Engineer: The target is a tail assembly chaperone from an unclassified Caudoviricetes phage, possibly just one domain of it, and the binder is a 94-residue minibinder.

Target sequence: MSLYKNFGTNAELESKGIELEYGLNDDGSVIKFTIARSAKSNKKYQKAMETTFKPYRRQMQLNTMPEETASRLMLEVFVTTILKGWENVQDEAGNDLAFNKDNAMKLLTDLPELFDDLQEKAGNVANFRDETLEEDAKN

Starting binder sequence: GKLVRYILELVDDLIKFVKQGGNPAEIKFLALFLQAMMLASRSFDEKKTAKFAQKFLKALKKGDKKKMIKILKKEKKVVKKALKEAIAEGRPDD

The predicted pose of the binder on its target:
């Protein structure tokens, strides 16, 4: 087993992210989202969380932070540091929706259960493991 | 241990916030921030930290206040142990 197989696969998955399939459009195309980890190796995410939280620390300590503000800040951090891309995402009219920050913010604000699922997947270490490396370790 | 002590304060804040019935989005934001701070510290295992966050967020999604508090109290013990170890090993700014 080479160093690149053992370590490169994990680093490559964390760098490129993983593709998640979210079913089919009416035209049969597969809906896909590509996400990175909310993990120790994701320094951009860690910095963004610290920077975003810092101005609101007092409001949170006083229990005065509006629910909408908390949700928006979490989504902004996710879109800028976890969400890497998508394929075959369509608007309500069935037109392709380009991957960019404004479209991602709108989509995931409109579909909060989709956002919750993507966010959960980004935090699950098992989604970013190489199953081959794990099975070899058992042998 | 400055970072580990800050993390302990965040755990205490989150316990208090859950007990007071804080809104779910604000609880989630604080929990994710706590996880990010734990991941920034070398005193905490990444896999165990991810599992803690996963269990807590599942309890939050179900609105299970008692389970949320139980998970946080268990994690508080982990953080206290980490703080004692950071002090004993002379890691002031971890």
């Amino acid at each position: 087993m080479s160093l690149y197989k053992n370590f490169g696969t994990n680093a490559e998955l964390e760098s490129k992210g993983i593709e998640l399939e979210y079913g089919l459009n009416d035209d049969g195309s597969v809906i896909k989202f590509t996400i990175a980890r909310s993990a120790k190796s994701n320094k951009k995410y860690q910095k963004a969380m610290e920077t975003t939280f810092k101005p609101y620390r007092r409001q949170m300590q006083l229990n005065t932070m509006p629910e909408e503000t908390a949700s928006r800040l979490m989504l902004e951090v996710f879109v800028t540091t976890i969400l890497k891309g998508w394929e075959n995402v369509q608007d309500e009219a069935g037109n392709d929706l380009a991957f960019n920050k404004d479209n991602a913010m709108k989509l995931l604000t409109d579909l909060p259960e989709l956002f919750d699922d993507l966010q959960e997947k980004a935090g699950n270490v098992a989604n970013f493991r190489d199953e081959t490396l794990e099975e070899d370790a058992k042998n | 241990g400055k970072l580990v002590r800050y993390i302990l304060e965040l755990v205490d804040d989150l316990i208090k916030f859950v007990k007071q019935g804080g809104n779910p989005a604000e609880i989630k934001f604080l929990a994710l921030f706590l996880q990010a701070m734990m991941l920034a510290s070398r005193s905490f295992d990444e896999k165990k930290t991810a599992k803690f966050a996963q269990k807590f967020l599942k309890a939050l999604k179900k609105g299970d206040k008692k389970k949320m508090i139980k998970i946080l109290k268990k994690e508080k013990k982990v953080v206290k142990k980490a703080l004692k170890e950071a002090i004993a090993e002379g890691r002031p700014d971890d």

What is the site like?

Analyst: It is mostly helical. The target offers a hydrophobic patch of Met49, Phe53, Met60, Met65, Ala70, Leu73 and Met74, with charged residues such as Glu50, Arg57, Glu67 and Asp116 around it. The binder's second helix lies across the patch, flanked by its first and third. All structures and binding outcomes here are computed by a model, not measured.

Engineer: Each trial mutates the parent sequence, the best binder so far. What about L39F? Binder Leu39 rests against target Ala39 and Lys40, with a backbone hydrogen bond to Lys40.

Analyst: It is predicted to weaken binding. Phenylalanine keeps both neighbors but loses the hydrogen bond, perhaps because the backbone shifts.

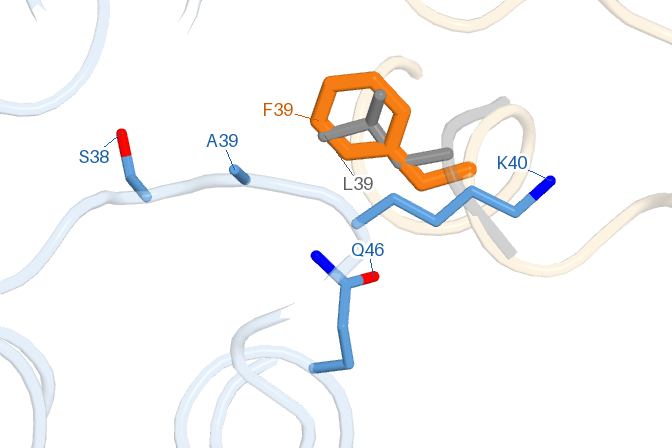
L39F near target Ala39 and Lys40, with the old side chain gray, the new one orange and target residues blue. Dashes in these pictures mark polar contacts in a single prediction; only those that persist from model to model count as bonds in the text.

Engineer: And A25Y? Binder Ala25, early in the second helix, sits against target Glu67.

Analyst: That underperforms in silico. The binder adopts another pose, with Tyr25 meeting target Arg57 and Gln61. The original arrangement probably lacks room for a large ring.

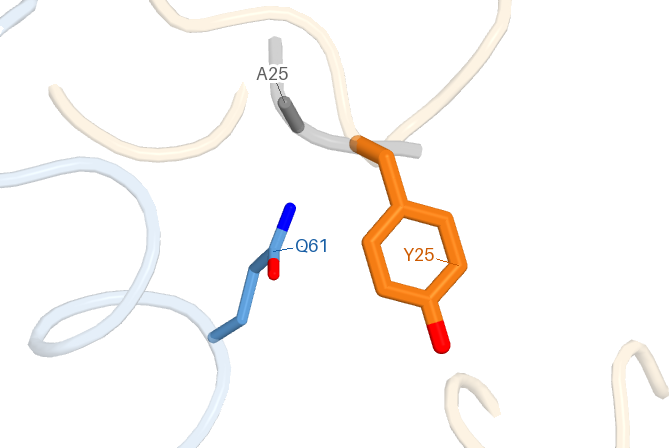
A25Y near target Gln61, with the old binder laid onto the new pose.

Engineer: What does M37R do? Binder Met37, in the second helix, leans on target Glu50.

Analyst: It brings a predicted gain and becomes the parent sequence. Arg37 forms a salt bridge with Glu50, likely giving that acid a better partner than a nonpolar side chain.

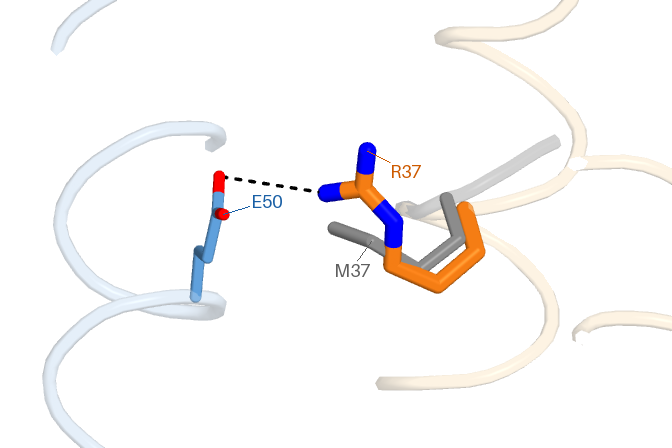
M37R beside target Glu50.

Engineer: Consider E26S+L32D+F33Y+K47E. Binder Glu26 contacts target Met60, Asn63 and Met65, Leu32 meets Met74, and Phe33 covers Met49 and Phe53. Binder Lys47 has no steady partner.

Analyst: The predicted loss is large, and the model cannot place the binder reliably. Putting aspartate against the hydrophobic patch is a plausible cause, but no mutation is isolated.

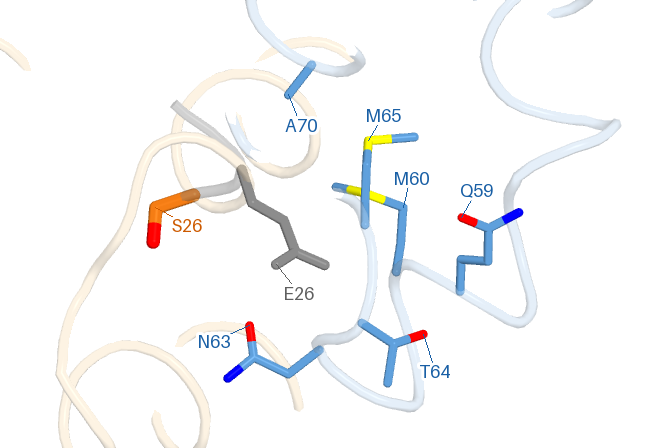
E26S near target Met60, Asn63 and Met65, with the variant laid onto the earlier pose.

Engineer: How about N23Q? Binder Asn23, in a loop, touches target Glu67 and hydrogen-bonds to the Met65 backbone.

Analyst: The variant is less likely to bind, by the model. Gln23 still touches Glu67, but both it and binder Glu26 lose their bonds to the Met65 backbone. The longer amide probably overshoots.

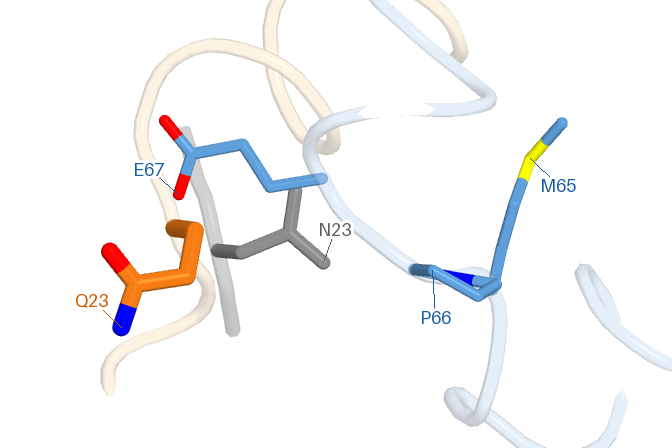
N23Q beside target Met65, Pro66 and Glu67.

Engineer: What happens with F33M, where binder Phe33 covers target Met49 and Phe53?

Analyst: It underperforms in silico. Methionine reaches the same residues, so the contacts don't explain it. A flat, rigid ring may fit better than a flexible chain.

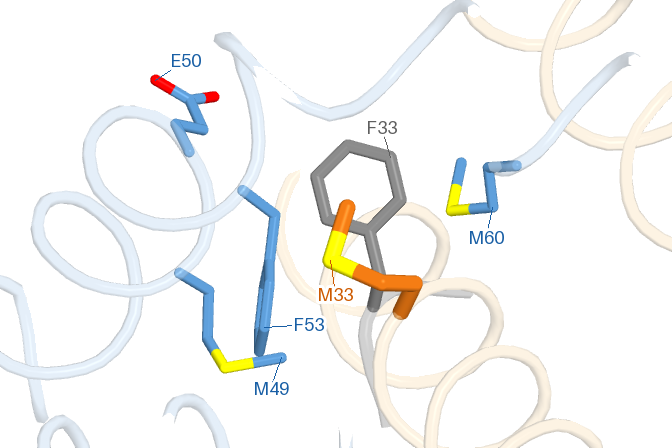
F33M near target Met49 and Phe53.

Engineer: And R37D, at the binder arginine paired with target Glu50?

Analyst: It is predicted to weaken binding sharply, and no dependable pose emerges. Swapping an attractive charge for one that repels Glu50 is the likely reason.

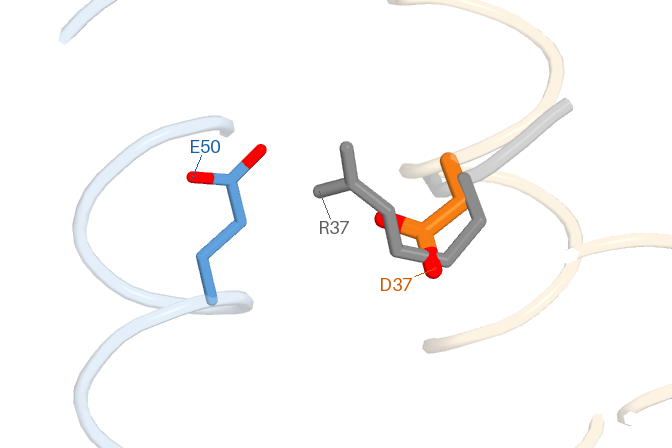
R37D with target Glu50.

Engineer: Take F17L. Binder Phe17, in the first helix, lies against target Met60, Gln61 and Asn63.

Analyst: This is a large predicted gain, and it joins the parent sequence. Leu17 keeps only Asn63, so added contact there is not the explanation. The smaller side chain may let the helix settle more comfortably.

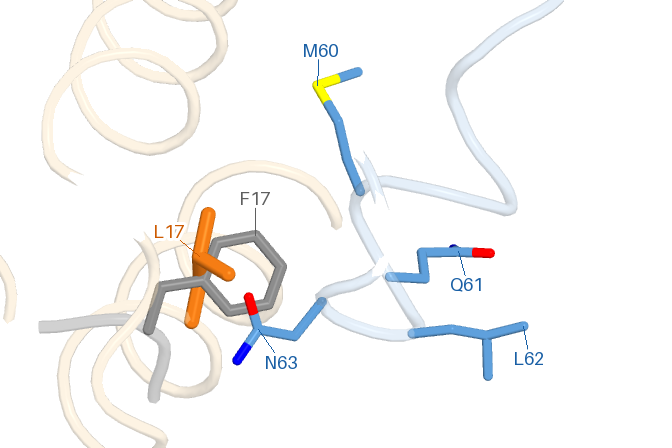
F17L near target Met60, Gln61 and Asn63.

Engineer: What of F33H? Binder Phe33 now touches target Met49, Glu50 and Phe53.

Analyst: Predicted binding is about the same, so the parent sequence stays. His33 retains only Phe53. Since methionine does worse, ring shape may matter more than hydrophobicity here.

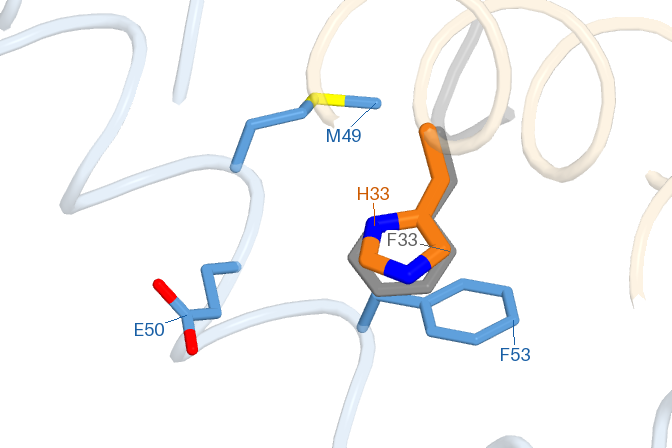
F33H near target Met49, Glu50 and Phe53.

Engineer: And D13E? Binder Asp13, in the first helix, makes a salt bridge with target Arg57 and a hydrogen bond with Gln61.

Analyst: The model sees no real change, and it isn't kept. Glutamate makes the same bonds, suggesting either acid can span the gap.

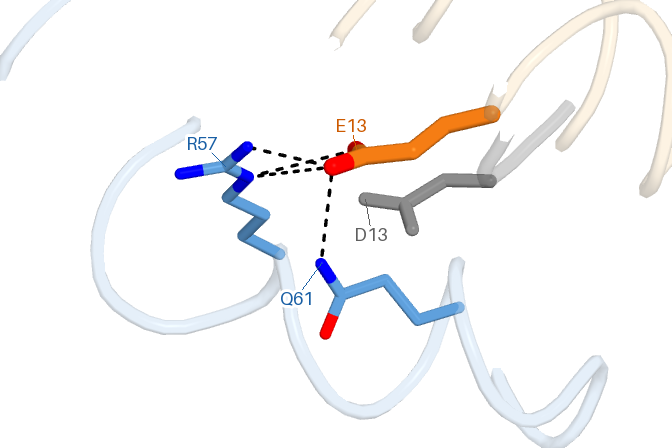
D13E beside target Arg57 and Gln61.

Engineer: How does L32N fare? In this parent, binder Leu32 only grazes target Tyr45, Met49, Met74 and Gln119.

Analyst: It is a predicted loss. Asn32 grazes the same residues, while binder Glu46 loses its bond to the target Lys40 backbone. These largely nonpolar surroundings may suit an amide poorly.

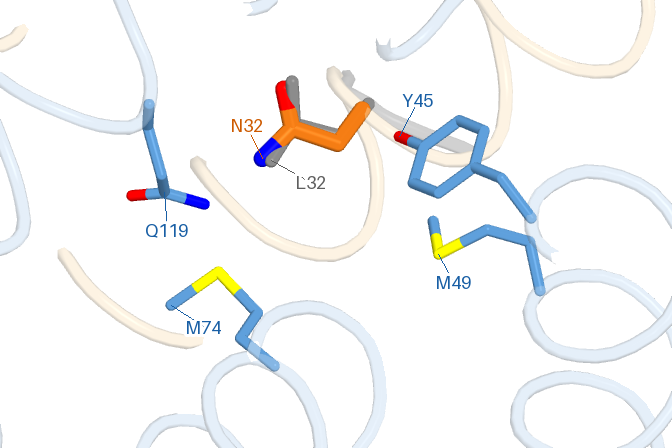
L32N among target Tyr45, Met49, Met74 and Gln119.

Engineer: What about E9L+L30Q+R37Y+K47R? Binder Glu9 pairs with target Arg57, Leu30 rests on Met60, Arg37 pairs with Glu50, and Lys47 has no steady contact.

Analyst: The variant is far less likely to bind, by the model. The pose changes: Leu9 meets target Asn63, Gln30 brushes Glu67, Tyr37 lands on Met49, Phe53 and Met60, and Arg47 nears the like-charged Arg129. Losing the salt bridges may contribute, though the effects can't be separated.

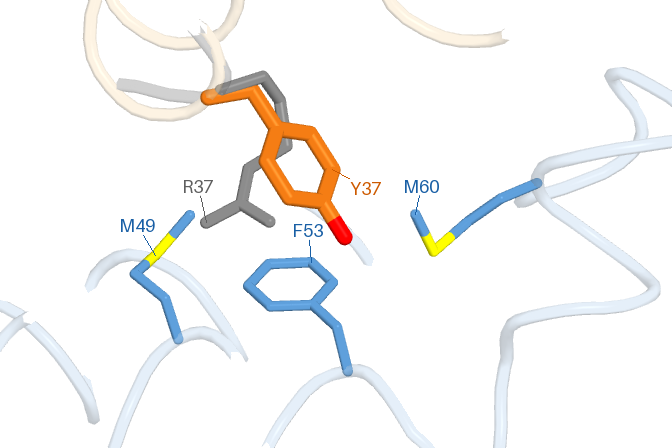
R37Y near target Met49, Phe53 and Met60, with the old binder laid onto the new pose.

Engineer: Then L10F+D13N+F33I+R37K? Binder Leu10 skims target Arg57, Asp13 bonds to Arg57 and Gln61, Phe33 covers Met49, Glu50 and Phe53, and Arg37 pairs with Glu50.

Analyst: It underperforms badly in silico. Phe10, Ile33 and Lys37 all contact target Phe53, which binder Phe29 loses, and Asn13 turns to target Met60 and Asn63. The salt bridges to Arg57 and Glu50 vanish. Crowding and lost charge pairing are both plausible, with no single culprit identified.

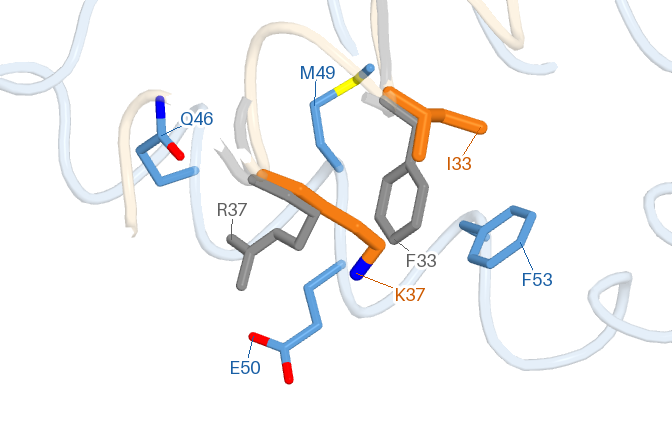
F33I+R37K near target Met49, Glu50 and Phe53.

Engineer: And L17Q, where binder Leu17 touches target Asn63?

Analyst: That is predicted to weaken binding. Gln17 adds a hydrogen bond to Asn63, but binder Asp13 loses its bonds to target Arg57 and Gln61, and binder Asn23 its bond to Met65. The new bond seems to come at the expense of better ones.

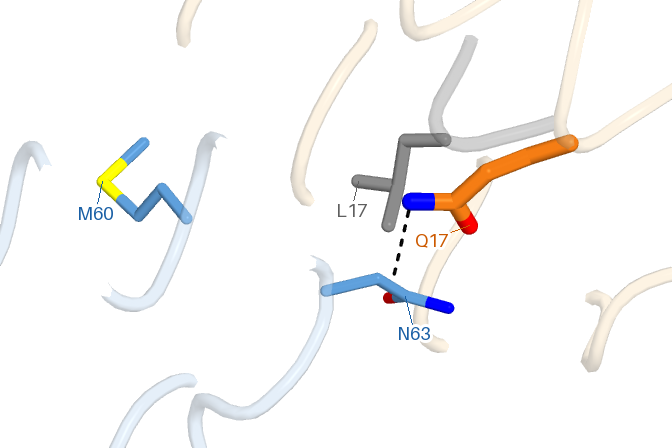
L17Q near target Met60 and Asn63.

Engineer: Consider D13E+E26A+F33H+K47T. Binder Asp13 holds target Arg57 and Gln61, Glu26 touches Asn63 and bonds to the Met65 backbone, Phe33 covers Met49, Glu50 and Phe53, and Lys47 has no steady partner.

Analyst: The combination outperforms the parent sequence in silico and replaces it. Glu13 keeps its bonds, Ala26 nestles against target Met60 and Met65, His33 meets Met49 and Phe53, and Thr47 stays free. Binder Leu39 and Ser41 gain backbone bonds to target Lys40. D13E and F33H are each neutral alone, so removing an acid beside the methionines may help, but K47T or a joint effect could equally be responsible.

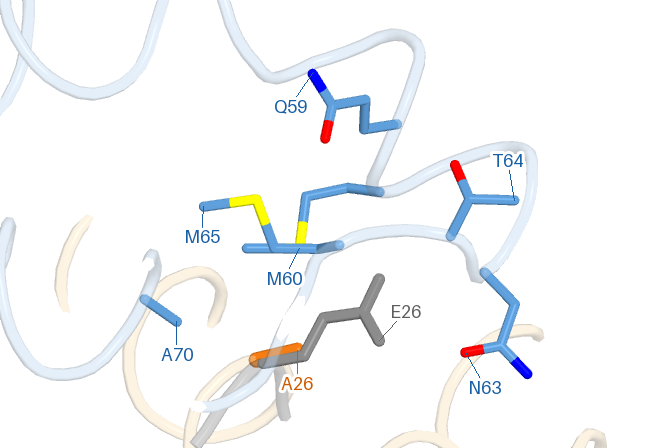
E26A near target Met60, Asn63 and Met65.

Engineer: What does R37K do alone, with binder Arg37 paired to target Glu50?

Analyst: Predicted binding holds level, and the parent sequence stays. Lysine keeps the salt bridge, so positive charge appears to be what counts.

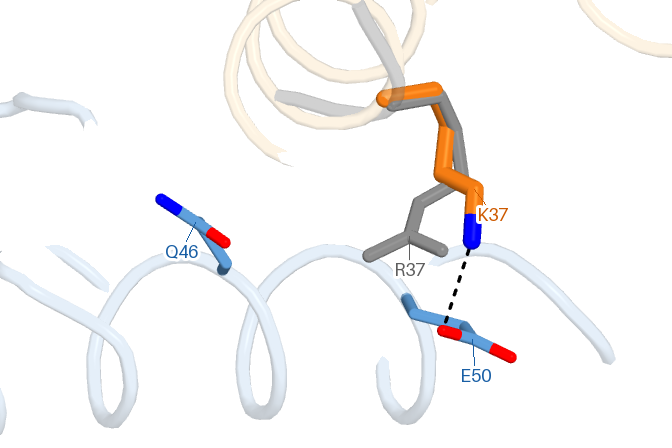
R37K near target Gln46 and Glu50.

Engineer: And A40Q? Binder Ala40, late in the second helix, just brushes target Gln46.

Analyst: There is no clear predicted gain or loss, so it isn't adopted. Gln40 also only brushes Gln46. Binder Arg37 trades its salt bridge for a bond to the Gln46 backbone, and binder Leu39 and Ser41 lose their bonds to target Lys40. The contacts don't explain why that costs so little.

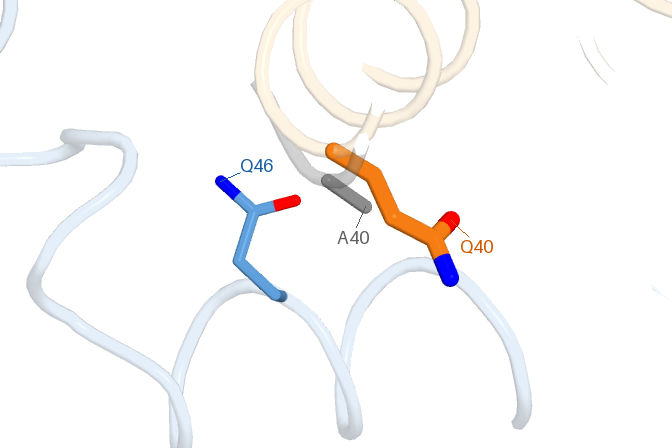
A40Q beside target Gln46.

Engineer: How about R37K+L39Y+A50M+K61W? Binder Arg37 pairs with target Glu50, and Leu39 meets Ala39 and Lys40. In the binder's third helix, Ala50 skims target Gly123 and Val125, and Lys61 has no steady contact.

Analyst: It is about as likely to bind, by the model, and the parent sequence stands. Lys37 and Tyr39 preserve the old contacts, including the backbone bond to target Lys40. Met50 reaches target Asn124 and Val125, while Trp61 finds no partner. Extra bulk at these edges seems tolerated, though effects could cancel.

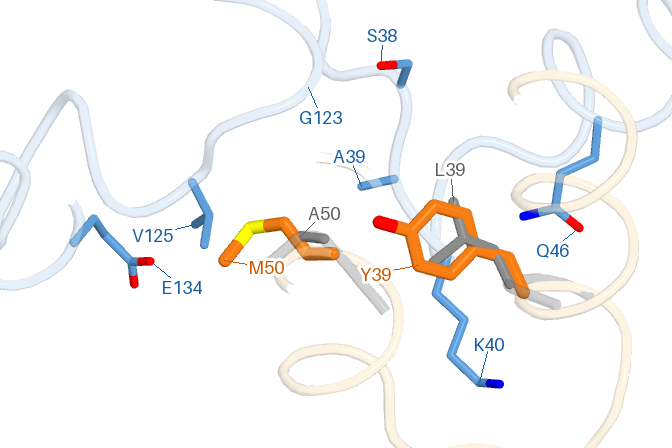
L39Y+A50M near target Ala39, Lys40, Gly123 and Val125.

Engineer: And N23Q+A26L+K28H+Q54Y? Binder Asn23 bonds to the target Met65 backbone, and Ala26 meets Met60 and Met65. Binder Lys28 touches target Met74 and bonds to Asp116 and Gln119, while Gln54 grazes Asn124.

Analyst: The predicted loss is large, with no trustworthy placement of the binder. N23Q is unfavorable alone in an earlier parent, leucine may crowd the methionines, and histidine is a poor substitute for lysine's charge. Their shares are unknown.

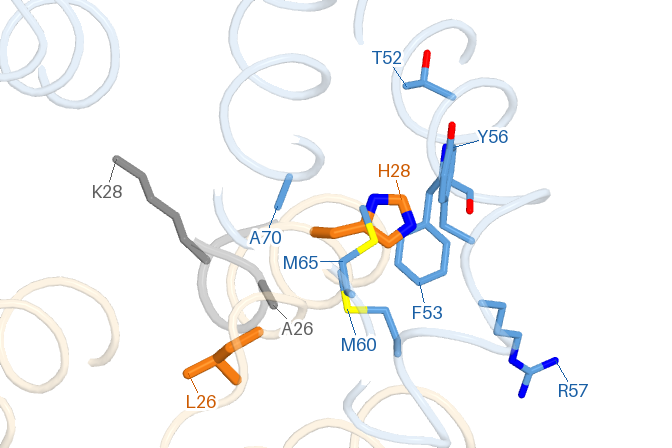
K28H+A26L with target Phe53, Met60 and Met65, the variant laid onto the earlier pose.

Engineer: Which design is best overall?

Analyst: The one carrying D13E+F17L+E26A+F33H+M37R+K47T. By the model, it is far more likely to bind than the start, and its interface is confidently predicted.

Its sequence is: GKLVRYILELVDELIKLVKQGGNPAAIKFLALHLQARMLASRSFDETKTAKFAQKFLKALKKGDKKKMIKILKKEKKVVKKALKEAIAEGRPDD

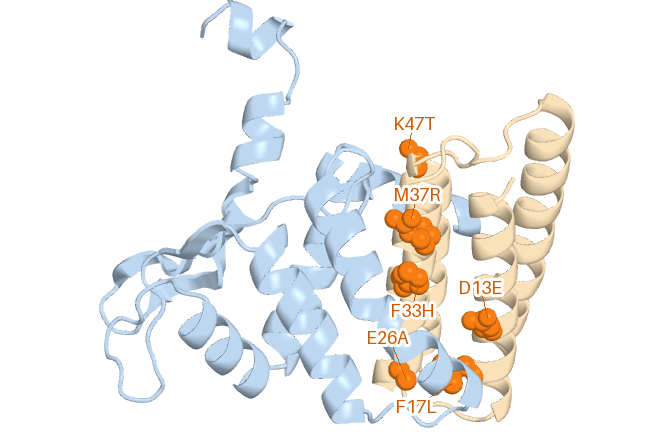
The final complex, with the target pale blue, the binder pale orange and side chains that differ from the start as orange spheres.

Engineer: So what does this target want from a binder?

Analyst: The predictions favor a hydrophobic center with matched charges around it. Binder Phe29, never varied, sits at the heart of the methionine-rich patch, supported by Leu30 and Leu32. Position 33 does best with phenylalanine or histidine against target Phe53.

Around that center, they favor arginine or lysine at binder position 37 for target Glu50, and an acid at 13 for target Arg57 and Gln61. Binder Glu9 and Lys28 pair with target Arg57 and Asp116, though neither is changed alone. Leucine is preferred at binder position 17, asparagine at 23 and alanine at 25. Alanine at 26 fits too, but is tested only in combination.

The predictions argue against an acid facing target Glu50 and, on the binder, against tyrosine at 25, a polar residue at 32, methionine at 33, phenylalanine at 17 or 39, and glutamine at 17 or 23.